Engineering an Antibody Fv Against a Cupriavidus Monooxygenase

A surface that mixes hydrophobic and charged groups poses a chemical problem: a binder must cover the former without stranding the latter away from water. This site on the antibiotic biosynthesis monooxygenase of Cupriavidus sp. SK-4 set leucines, prolines and aromatic rings among acidic and basic side chains, across helices, strands and a loop.

Target sequence: MGVNAMPGSGTVIMTTDLRIKENEEQAAIGILDALAASSRAEQGCVSYCYYRAKGDKATYFLLEKWEDKAAFARHRESAHLRSGLDALAALWELPPAFKAWIEA

Starting Fv: VH: QVQLQESGPGLVKPSQTLSLSCTVSGGSVNNWEVSWSWIRQYPGKGLEWIGYIYYKGKTVYNPSLKSRITISQHTSENQFSLKLNSVTVADTAVYYCARTPLIVIDNDPIVIWGQGTMVTVSS VL: QSVLTQPPSASGSPGQSVTISCTGTSSDFLRHSDVSWYQHHPGKAPKLIISENSIRPSGVPDRFSGSKSGNTASLTVSGLQAEDEAEYYCSSVDDERRYVFGGGTKLTVL

Predicted starting complex, target first:
């Protein structure tokens, strides 16, 4: 199928920088694993991954990609996101830093 | 439309505590996607960020003021507040509350300010 | 001392363009941080006119534009109008998620 199959203009790409309190890293990983699994199961989730900074146990990076704004809006309202945020907020050393991206 | 309005006394004596409230209308103060800030402008000077409160009552404060600041959420009144202890004439300013985003999507309003309230510290 | 440095004043005649600079006092600060610009008319609330270096919120005229190169951000006001006379502040967020403001620039329309 030709050019008509090209997506992209509605795709949502979001990153999150997290700083976790000292000695809370394993609890944060447990919460992030559950949140990632539930988020990947949502309709319209293209990918949902997180990573730890190579030289810093407390610094994490999330990369999310959603098919369109509607999919991301449903994610923002989901019970599993609210539950994940509630649990994770107790472990934040700093506020999360969010950033939106476009394809280069 | 979210709107913010500051309230509190316009005159405070030195060494007392300055207390201000910000009433949020058209939206909830209990919103994980934003932070709720206090900013001030000293007469003839620029803007100075005081601090903000974000999800689950967590705060970030300007280090130069941190020992004197308390910012709190009051969900039942849909308000957040500033207390600044031990004021001097250097704390005379117009005080603004603002909604500052944690998440920005497209052309949503990124920062919403109150109209400001003048606070004079004088004996 | 401000983390961000702006010229204290700028001026231009109606119809001209004026550029206001904002430079990090640390040589790398703005290489790694996004800049916002606020317009402030005396007696009114400040208004966000540029976010994320160059993004114009809805309702901001397209004669306002922003850019960043290295450690210096710039706000350009083209087609200058009398209503553009105001104070302009750059702002950013540091590594501990604290907001910082430049000292402000008073723009005069001649």

All structures and binding outcomes described here were computed, not measured. Antibody residues are marked HC (heavy chain) or LC (light chain) and numbered sequentially along each chain; unmarked residues belong to the target. Each mutant was built from and compared with the current lead, initially the starting Fv.

1. HC Tyr54→Thr and HC Val60→Glu replaced two side chains that rested on Pro95 in the target's loop, the tyrosine also covering Trp92. The mutant's predicted affinity decreased sharply. No reliable binding geometry emerged, but removing a ring and bringing a carboxylate toward a nonpolar proline could both have been costly.

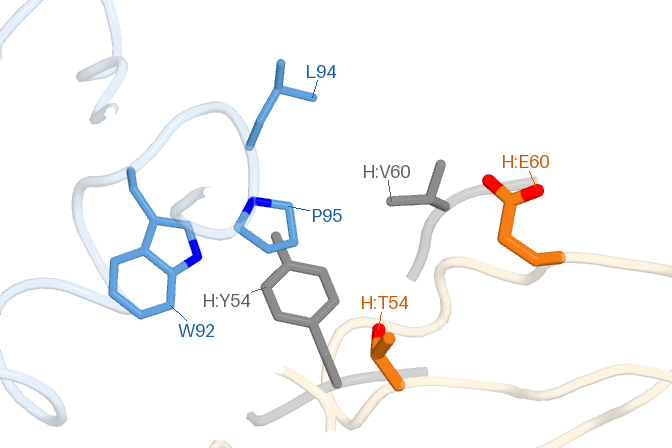
HC Tyr54→Thr and HC Val60→Glu near Trp92 and Pro95, with old side chains gray, new ones orange and target residues blue. The close-ups each come from a single predicted structure, whose polar contacts are dashed; the description keeps to bonds found in a majority of the models.

2. HC Tyr52→Pro, HC Tyr54→Arg and HC Tyr55→His altered the tyrosines of CDR-H2. The first two lay against Pro95, while the third hydrogen-bonded to Asp86 and touched Leu85, Ala89 and Trp92. The modelled result was a severe loss of binding. The mutant could not be placed with confidence; lost aromatic surface or backbone strain from proline may have contributed.

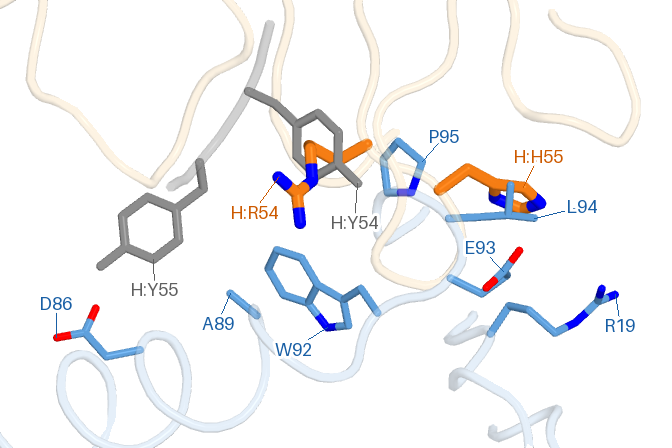
HC Tyr55→His and HC Tyr54→Arg, superimposed on the earlier pose near Asp86, Trp92 and Pro95.

3. HC Tyr55→Asn, HC Val60→Thr and LC Asp95→Asn changed, respectively, a partner of Asp86, a contact with Pro95 and a residue that grazed Leu94. For predicted binding, the combination was highly detrimental. All three new side chains only brushed the target, suggesting that HC Asn55, although able to hydrogen-bond, lacked the reach of tyrosine.

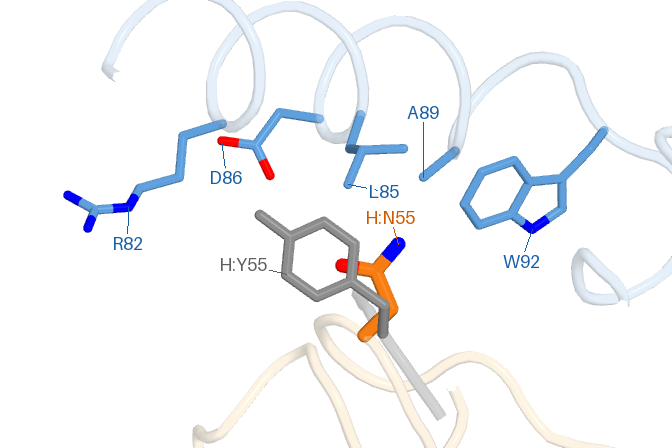
HC Tyr55→Asn beside Leu85, Asp86, Ala89 and Trp92.

4. HC Tyr52→Arg and HC Tyr54→Gln removed the rings on Pro95. They came with LC Arg97→Gly, whose arginine had hydrogen-bonded to the backbones of Asp17 and Pro95 while lying along Leu94, Pro95 and Ala97. In silico, affinity declined steeply relative to the current lead. No dependable pose was found, although glycine could hardly have reproduced the arginine's bridge between strand and loop.

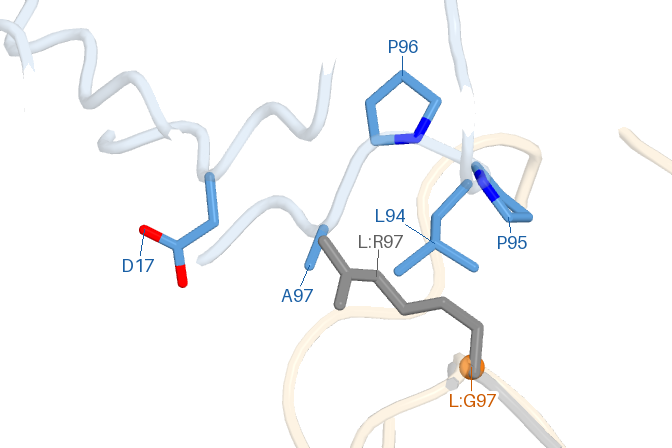
LC Arg97→Gly, overlaid on the earlier pose near Asp17, Pro95 and Ala97.

5. HC Trp32→Leu, HC Tyr54→Phe and HC Asp106→Gln changed an indole on Leu81, Arg82 and Leu85, the ring on Trp92 and Pro95, and a salt bridge to Lys69. The computed outcome was a loss. HC Phe54 still covered the loop, but HC Leu32 scarcely reached Arg82, HC Gln106 moved to Lys99, and CDR-H3 gave up contacts with Phe72, Arg76 and Phe98. The damage therefore probably arose outside HC position 54.

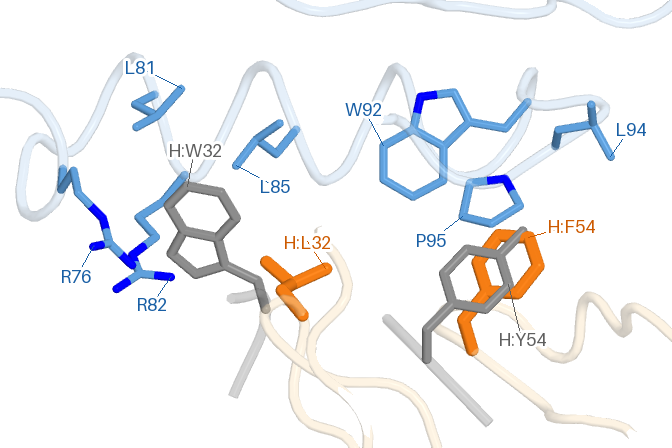
HC Trp32→Leu and HC Tyr54→Phe with Leu81, Arg82, Leu85, Trp92 and Pro95.

6. HC Glu33→Asp, HC Ile103→Trp and LC Arg97→Phe altered a salt bridge to Arg76, a contact with Phe98 and the backbone bonds to Asp17 and Pro95. Predicted affinity decreased greatly, and the binding geometry was uncertain. Phenylalanine's lack of side-chain hydrogen-bond donors and tryptophan's bulk were both plausible causes.

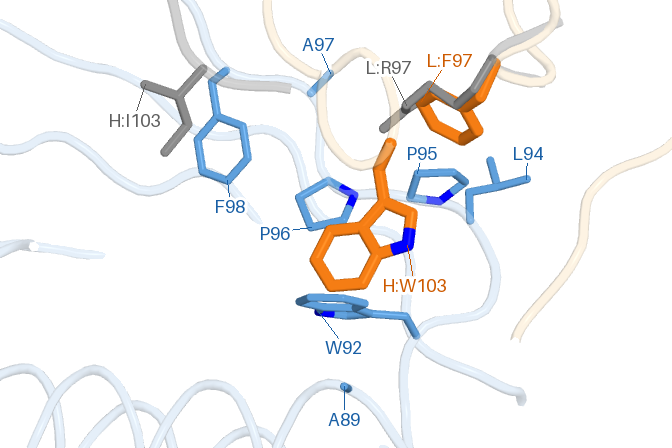
LC Arg97→Phe and HC Ile103→Trp, placed on the earlier pose near Pro95, Ala97 and Phe98.

7. LC Val93→Thr, LC Asp95→Ser and LC Glu96→Arg lay in CDR-L3, where the valine had no lasting target contact and both acids skimmed Leu94. The modelled result was an improvement in binding, and this mutant became the current lead. LC Arg96 formed a salt bridge with Glu93 and leaned on Leu94. Shedding negative charge near an acidic residue may have helped, although no mutation was tested alone.

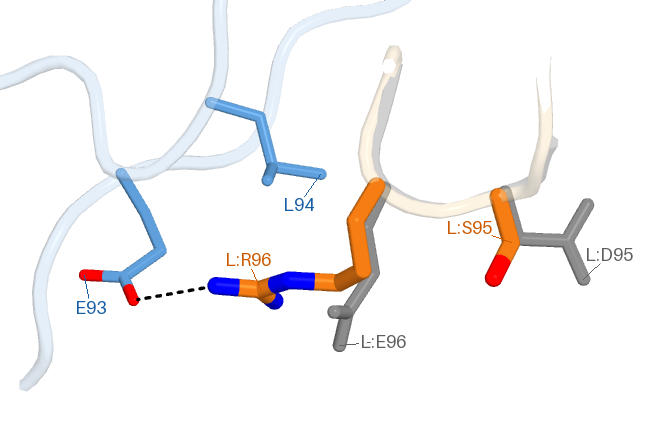
LC Glu96→Arg and LC Asp95→Ser beside Glu93 and Leu94.

8. HC Tyr55→Leu and HC Lys56→Leu replaced two neighbours of Asp86 and Ala89, while HC Val60→Ser shortened a contact with Pro95. As far as predicted binding went, the set was strongly detrimental. HC Leu55 found Leu85, Trp92 and Phe98, but HC Leu56 disengaged and HC Ser60 hardly met Pro95. Hydrophobic packing apparently could not compensate for abandoning Asp86 and loosening the proline contact.

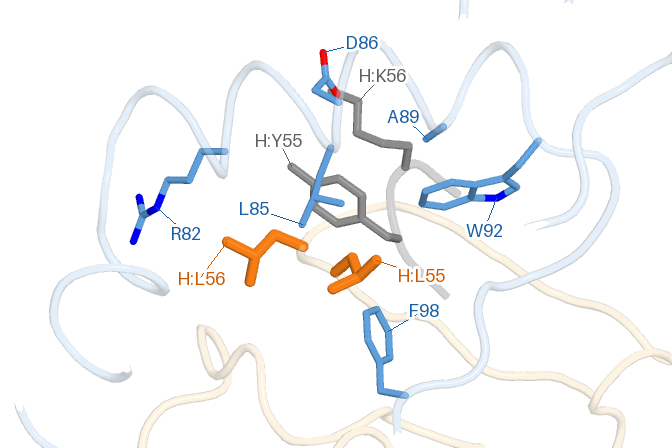
HC Tyr55→Leu and HC Lys56→Leu near Leu85, Asp86, Trp92 and Phe98.

9. HC Thr100→Asn, LC Arg31→Glu and LC Ile55→Asn changed residues with no persistent hold on the target. In silico, affinity improved over the current lead, and all three were carried forward. The new side chains also stayed clear of the target, and HC Tyr55 lost touch with Ala89, so the contacts did not explain the gain.

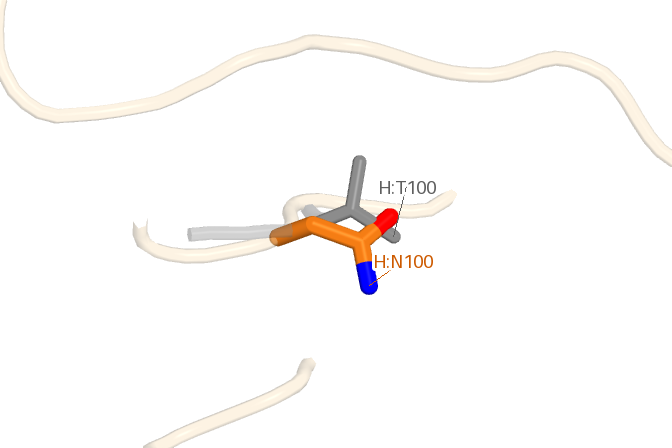
HC Thr100→Asn, with no target residue near enough to show.

10. HC Trp32→Phe trimmed a ring then touching Arg76, Leu81, Leu85 and Phe98, while HC Ile110→Thr changed a noncontacting residue. The computed outcome was a gain, making this the current lead. HC Phe32 exchanged Phe98 for Arg82, HC Tyr54 reached Pro96, and HC Lys58 bonded to the Glu93 backbone, away from the like charge of Lys21. These adjustments may have outweighed HC Asp106 losing its salt bridge and HC Tyr55 leaving Trp92.

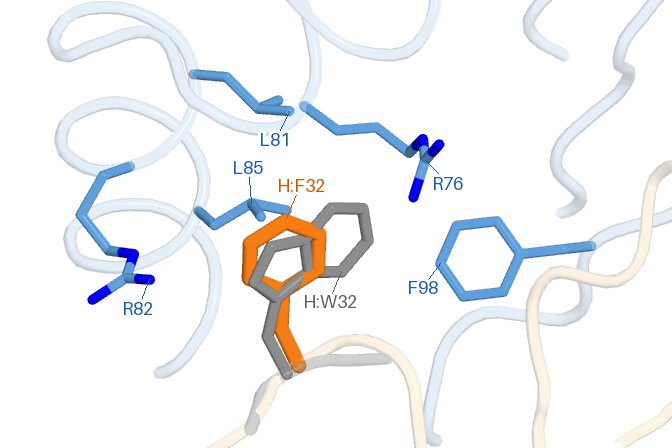
HC Trp32→Phe among Arg76, Leu81, Arg82, Leu85 and Phe98.

11. HC Phe32→Gln, HC Tyr52→Ile and HC Tyr55→His replaced rings that met the helical leucines, Pro95 and Asp86, respectively. Predicted affinity decreased. HC Gln32 hydrogen-bonded to Asp86 and the Arg82 backbone but left both leucines, HC His55 retained a bond to Asp86, and HC Ile52 lost Pro95. Added polar bonds seemed a poor exchange for nonpolar packing.

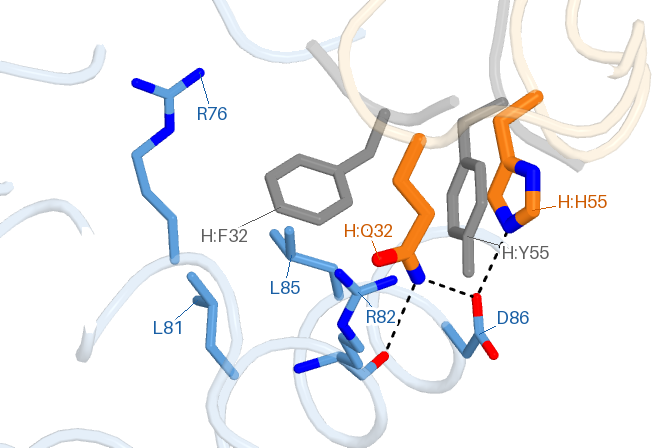
HC Phe32→Gln and HC Tyr55→His near Leu81, Arg82, Leu85 and Asp86.

12. HC Glu33→Asp, HC Tyr52→Ser and LC Arg97→Thr shortened the partner of Arg76, a ring on Pro95 and the bridge between Asp17 and Pro95. The expected result was a loss of binding. HC Asp33 preserved the salt bridge, whereas HC Ser52 and LC Thr97 made no stable contact, pointing to a weakened grip on the loop.

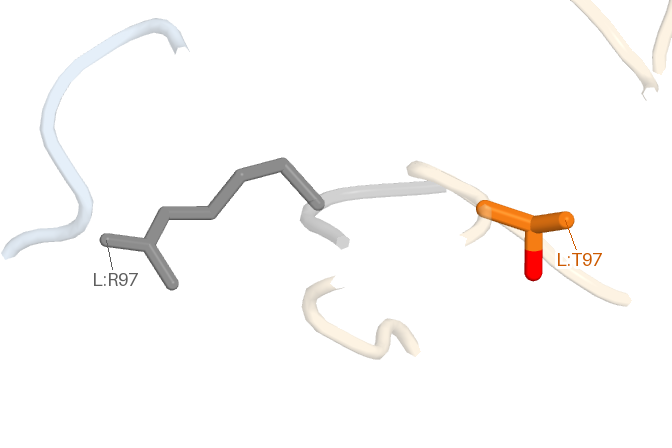
LC Arg97→Thr, with the earlier binder overlaid on the new pose and no target residue close enough to draw.

13. HC Tyr54→Gly, HC Leu102→Phe and LC Arg97→Lys changed the cover over Trp92, Pro95 and Pro96, a contact with Phe98, and the backbone bridge. For modelled binding, this was very detrimental. HC Phe102 kept Phe98, but HC Gly54 lost the loop, and LC Lys97 touched Pro95 without either hydrogen bond. Positive charge alone apparently could not reproduce the bonding of a guanidinium group.

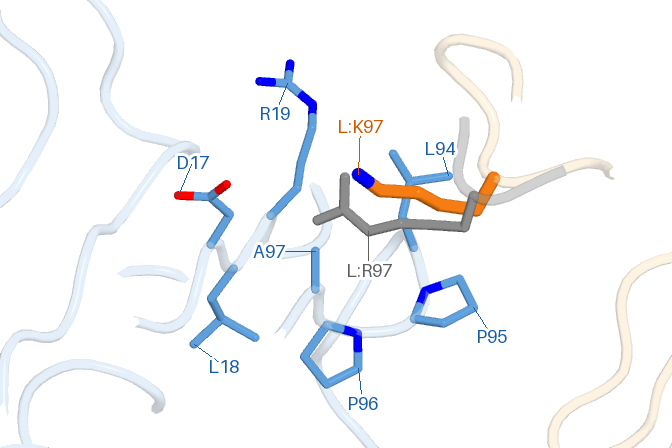
LC Arg97→Lys near Asp17, Leu94, Pro95 and Ala97.

14. HC Tyr55→Phe removed the hydroxyl from a hydrogen-bond partner of Asp86, and LC Arg96→Asn shortened a side chain resting on Leu94. In silico, affinity declined relative to the current lead. HC Phe55 nestled against Leu85, Asp86, Ala89 and Trp92, while LC Asn96 only grazed Leu94. The missing hydrogen bond was a likely cost, as was the return of HC Lys58 toward Lys21.

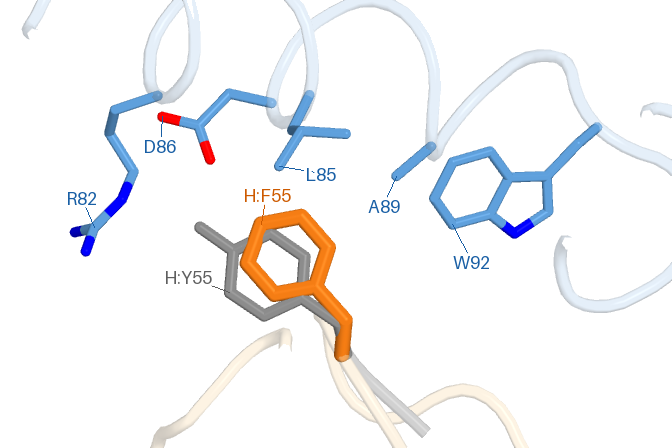
HC Tyr55→Phe beside Leu85, Asp86, Ala89 and Trp92.

15. HC Leu102→Glu, LC Asp34→Phe and LC Ser95→Phe altered a contact with Phe98, a salt bridge to Lys99 and a glancing touch on Leu94. Against the current lead, the computed outcome was a wash, and the mutations were not kept. HC Glu102 still lay on Phe98, perhaps through its methylenes, while both new rings made little contact. The Lys99 salt bridge thus appeared dispensable.

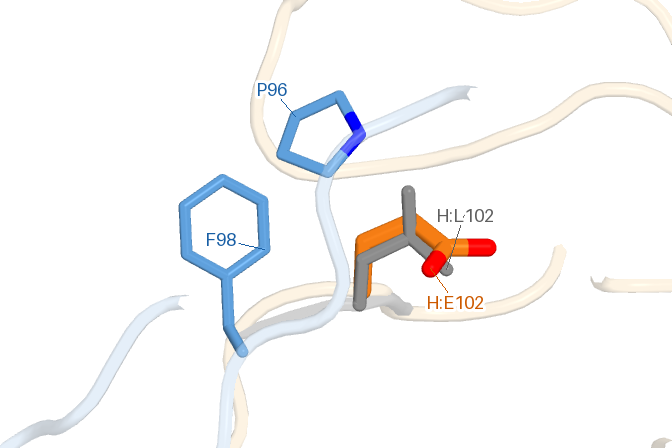
HC Leu102→Glu near Pro96 and Phe98.

16. HC Tyr54→Arg, HC Lys58→Arg and HC Leu102→Ile replaced the ring over Trp92 and the prolines, a lysine bonded to the Trp92 and Glu93 backbones, and a neighbour of Phe98. Predicted affinity decreased. Both arginines found backbone hydrogen bonds, and HC Ile102 kept Phe98. However, HC Arg54 no longer covered Trp92, HC Arg58 approached Lys21, and HC Lys56 lost its salt bridge to Asp86, any of which could have hurt.

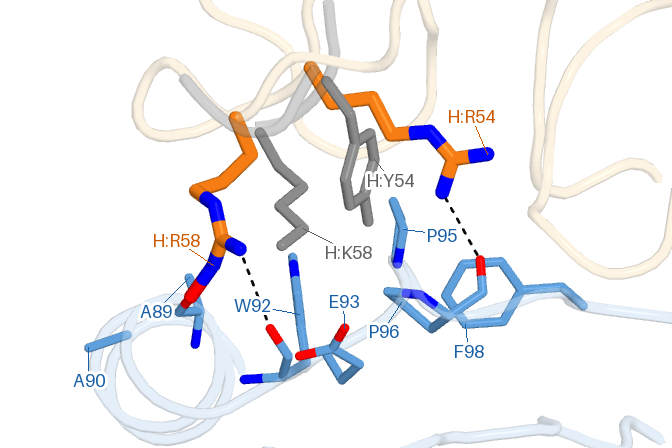
HC Lys58→Arg and HC Tyr54→Arg around Ala89, Trp92, Pro95 and Pro96.

17. HC Phe32→Trp and LC Arg96→Glu restored starting residues at the helical patch and beside Leu94, while HC Lys58→Ala removed a donor to the loop backbone. The modelled result was essentially no change in binding, and the current lead stood. HC Trp32 regained Phe98, LC Glu96 paired with Arg19, and HC Ala58 barely reached the loop. Either these positions were tolerant or gains and losses cancelled.

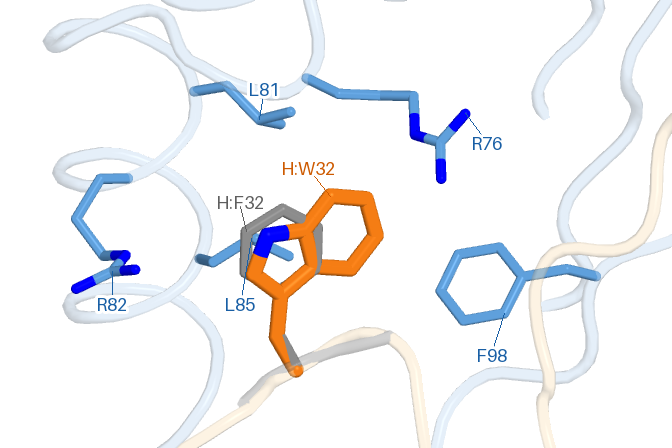
HC Phe32→Trp among Arg76, Leu81, Leu85 and Phe98.

The best design overall was mutant 10, which had a confidently modelled interface and was predicted to bind far better than the starting Fv. It accumulated HC Trp32→Phe, HC Thr100→Asn, HC Ile110→Thr, LC Arg31→Glu, LC Ile55→Asn, LC Val93→Thr, LC Asp95→Ser and LC Glu96→Arg.

Final Fv: VH: QVQLQESGPGLVKPSQTLSLSCTVSGGSVNNFEVSWSWIRQYPGKGLEWIGYIYYKGKTVYNPSLKSRITISQHTSENQFSLKLNSVTVADTAVYYCARNPLIVIDNDPTVIWGQGTMVTVSS VL: QSVLTQPPSASGSPGQSVTISCTGTSSDFLEHSDVSWYQHHPGKAPKLIISENSNRPSGVPDRFSGSKSGNTASLTVSGLQAEDEAEYYCSSTDSRRRYVFGGGTKLTVL

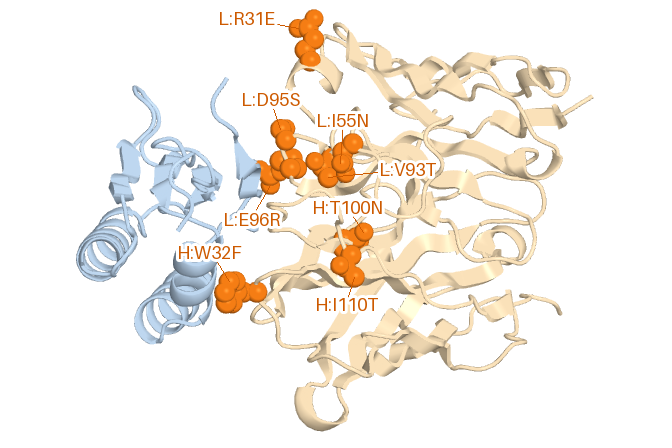
The final complex, with the target pale blue, the binder pale orange and side chains that differ from the start as orange spheres.

The predictions favored a binder that enclosed the loop around Pro95 with aromatic rings at HC 52 and HC 54 and a nonpolar valine at HC 60, while LC Arg97 tied that loop to the Asp17 backbone. On the helices, they favored HC Tyr55 and HC Lys56 as polar partners for Asp86, and phenylalanine or tryptophan at HC 32 against Leu81 and Leu85. Every lead also kept an acid at HC 33 for Arg76 and isoleucines at HC 103 and HC 105 near Phe98 and Phe72.

There appeared to be more freedom at HC 102, LC 34, LC 95 and LC 96, and the predicted gains came from peripheral changes and an exchange of one aromatic ring for another. Because mutations always came in groups, these assignments remained inferences. The most consistent warning was against stripping the rings from CDR-H2, depriving Asp86 of its partners or replacing LC Arg97, even with lysine.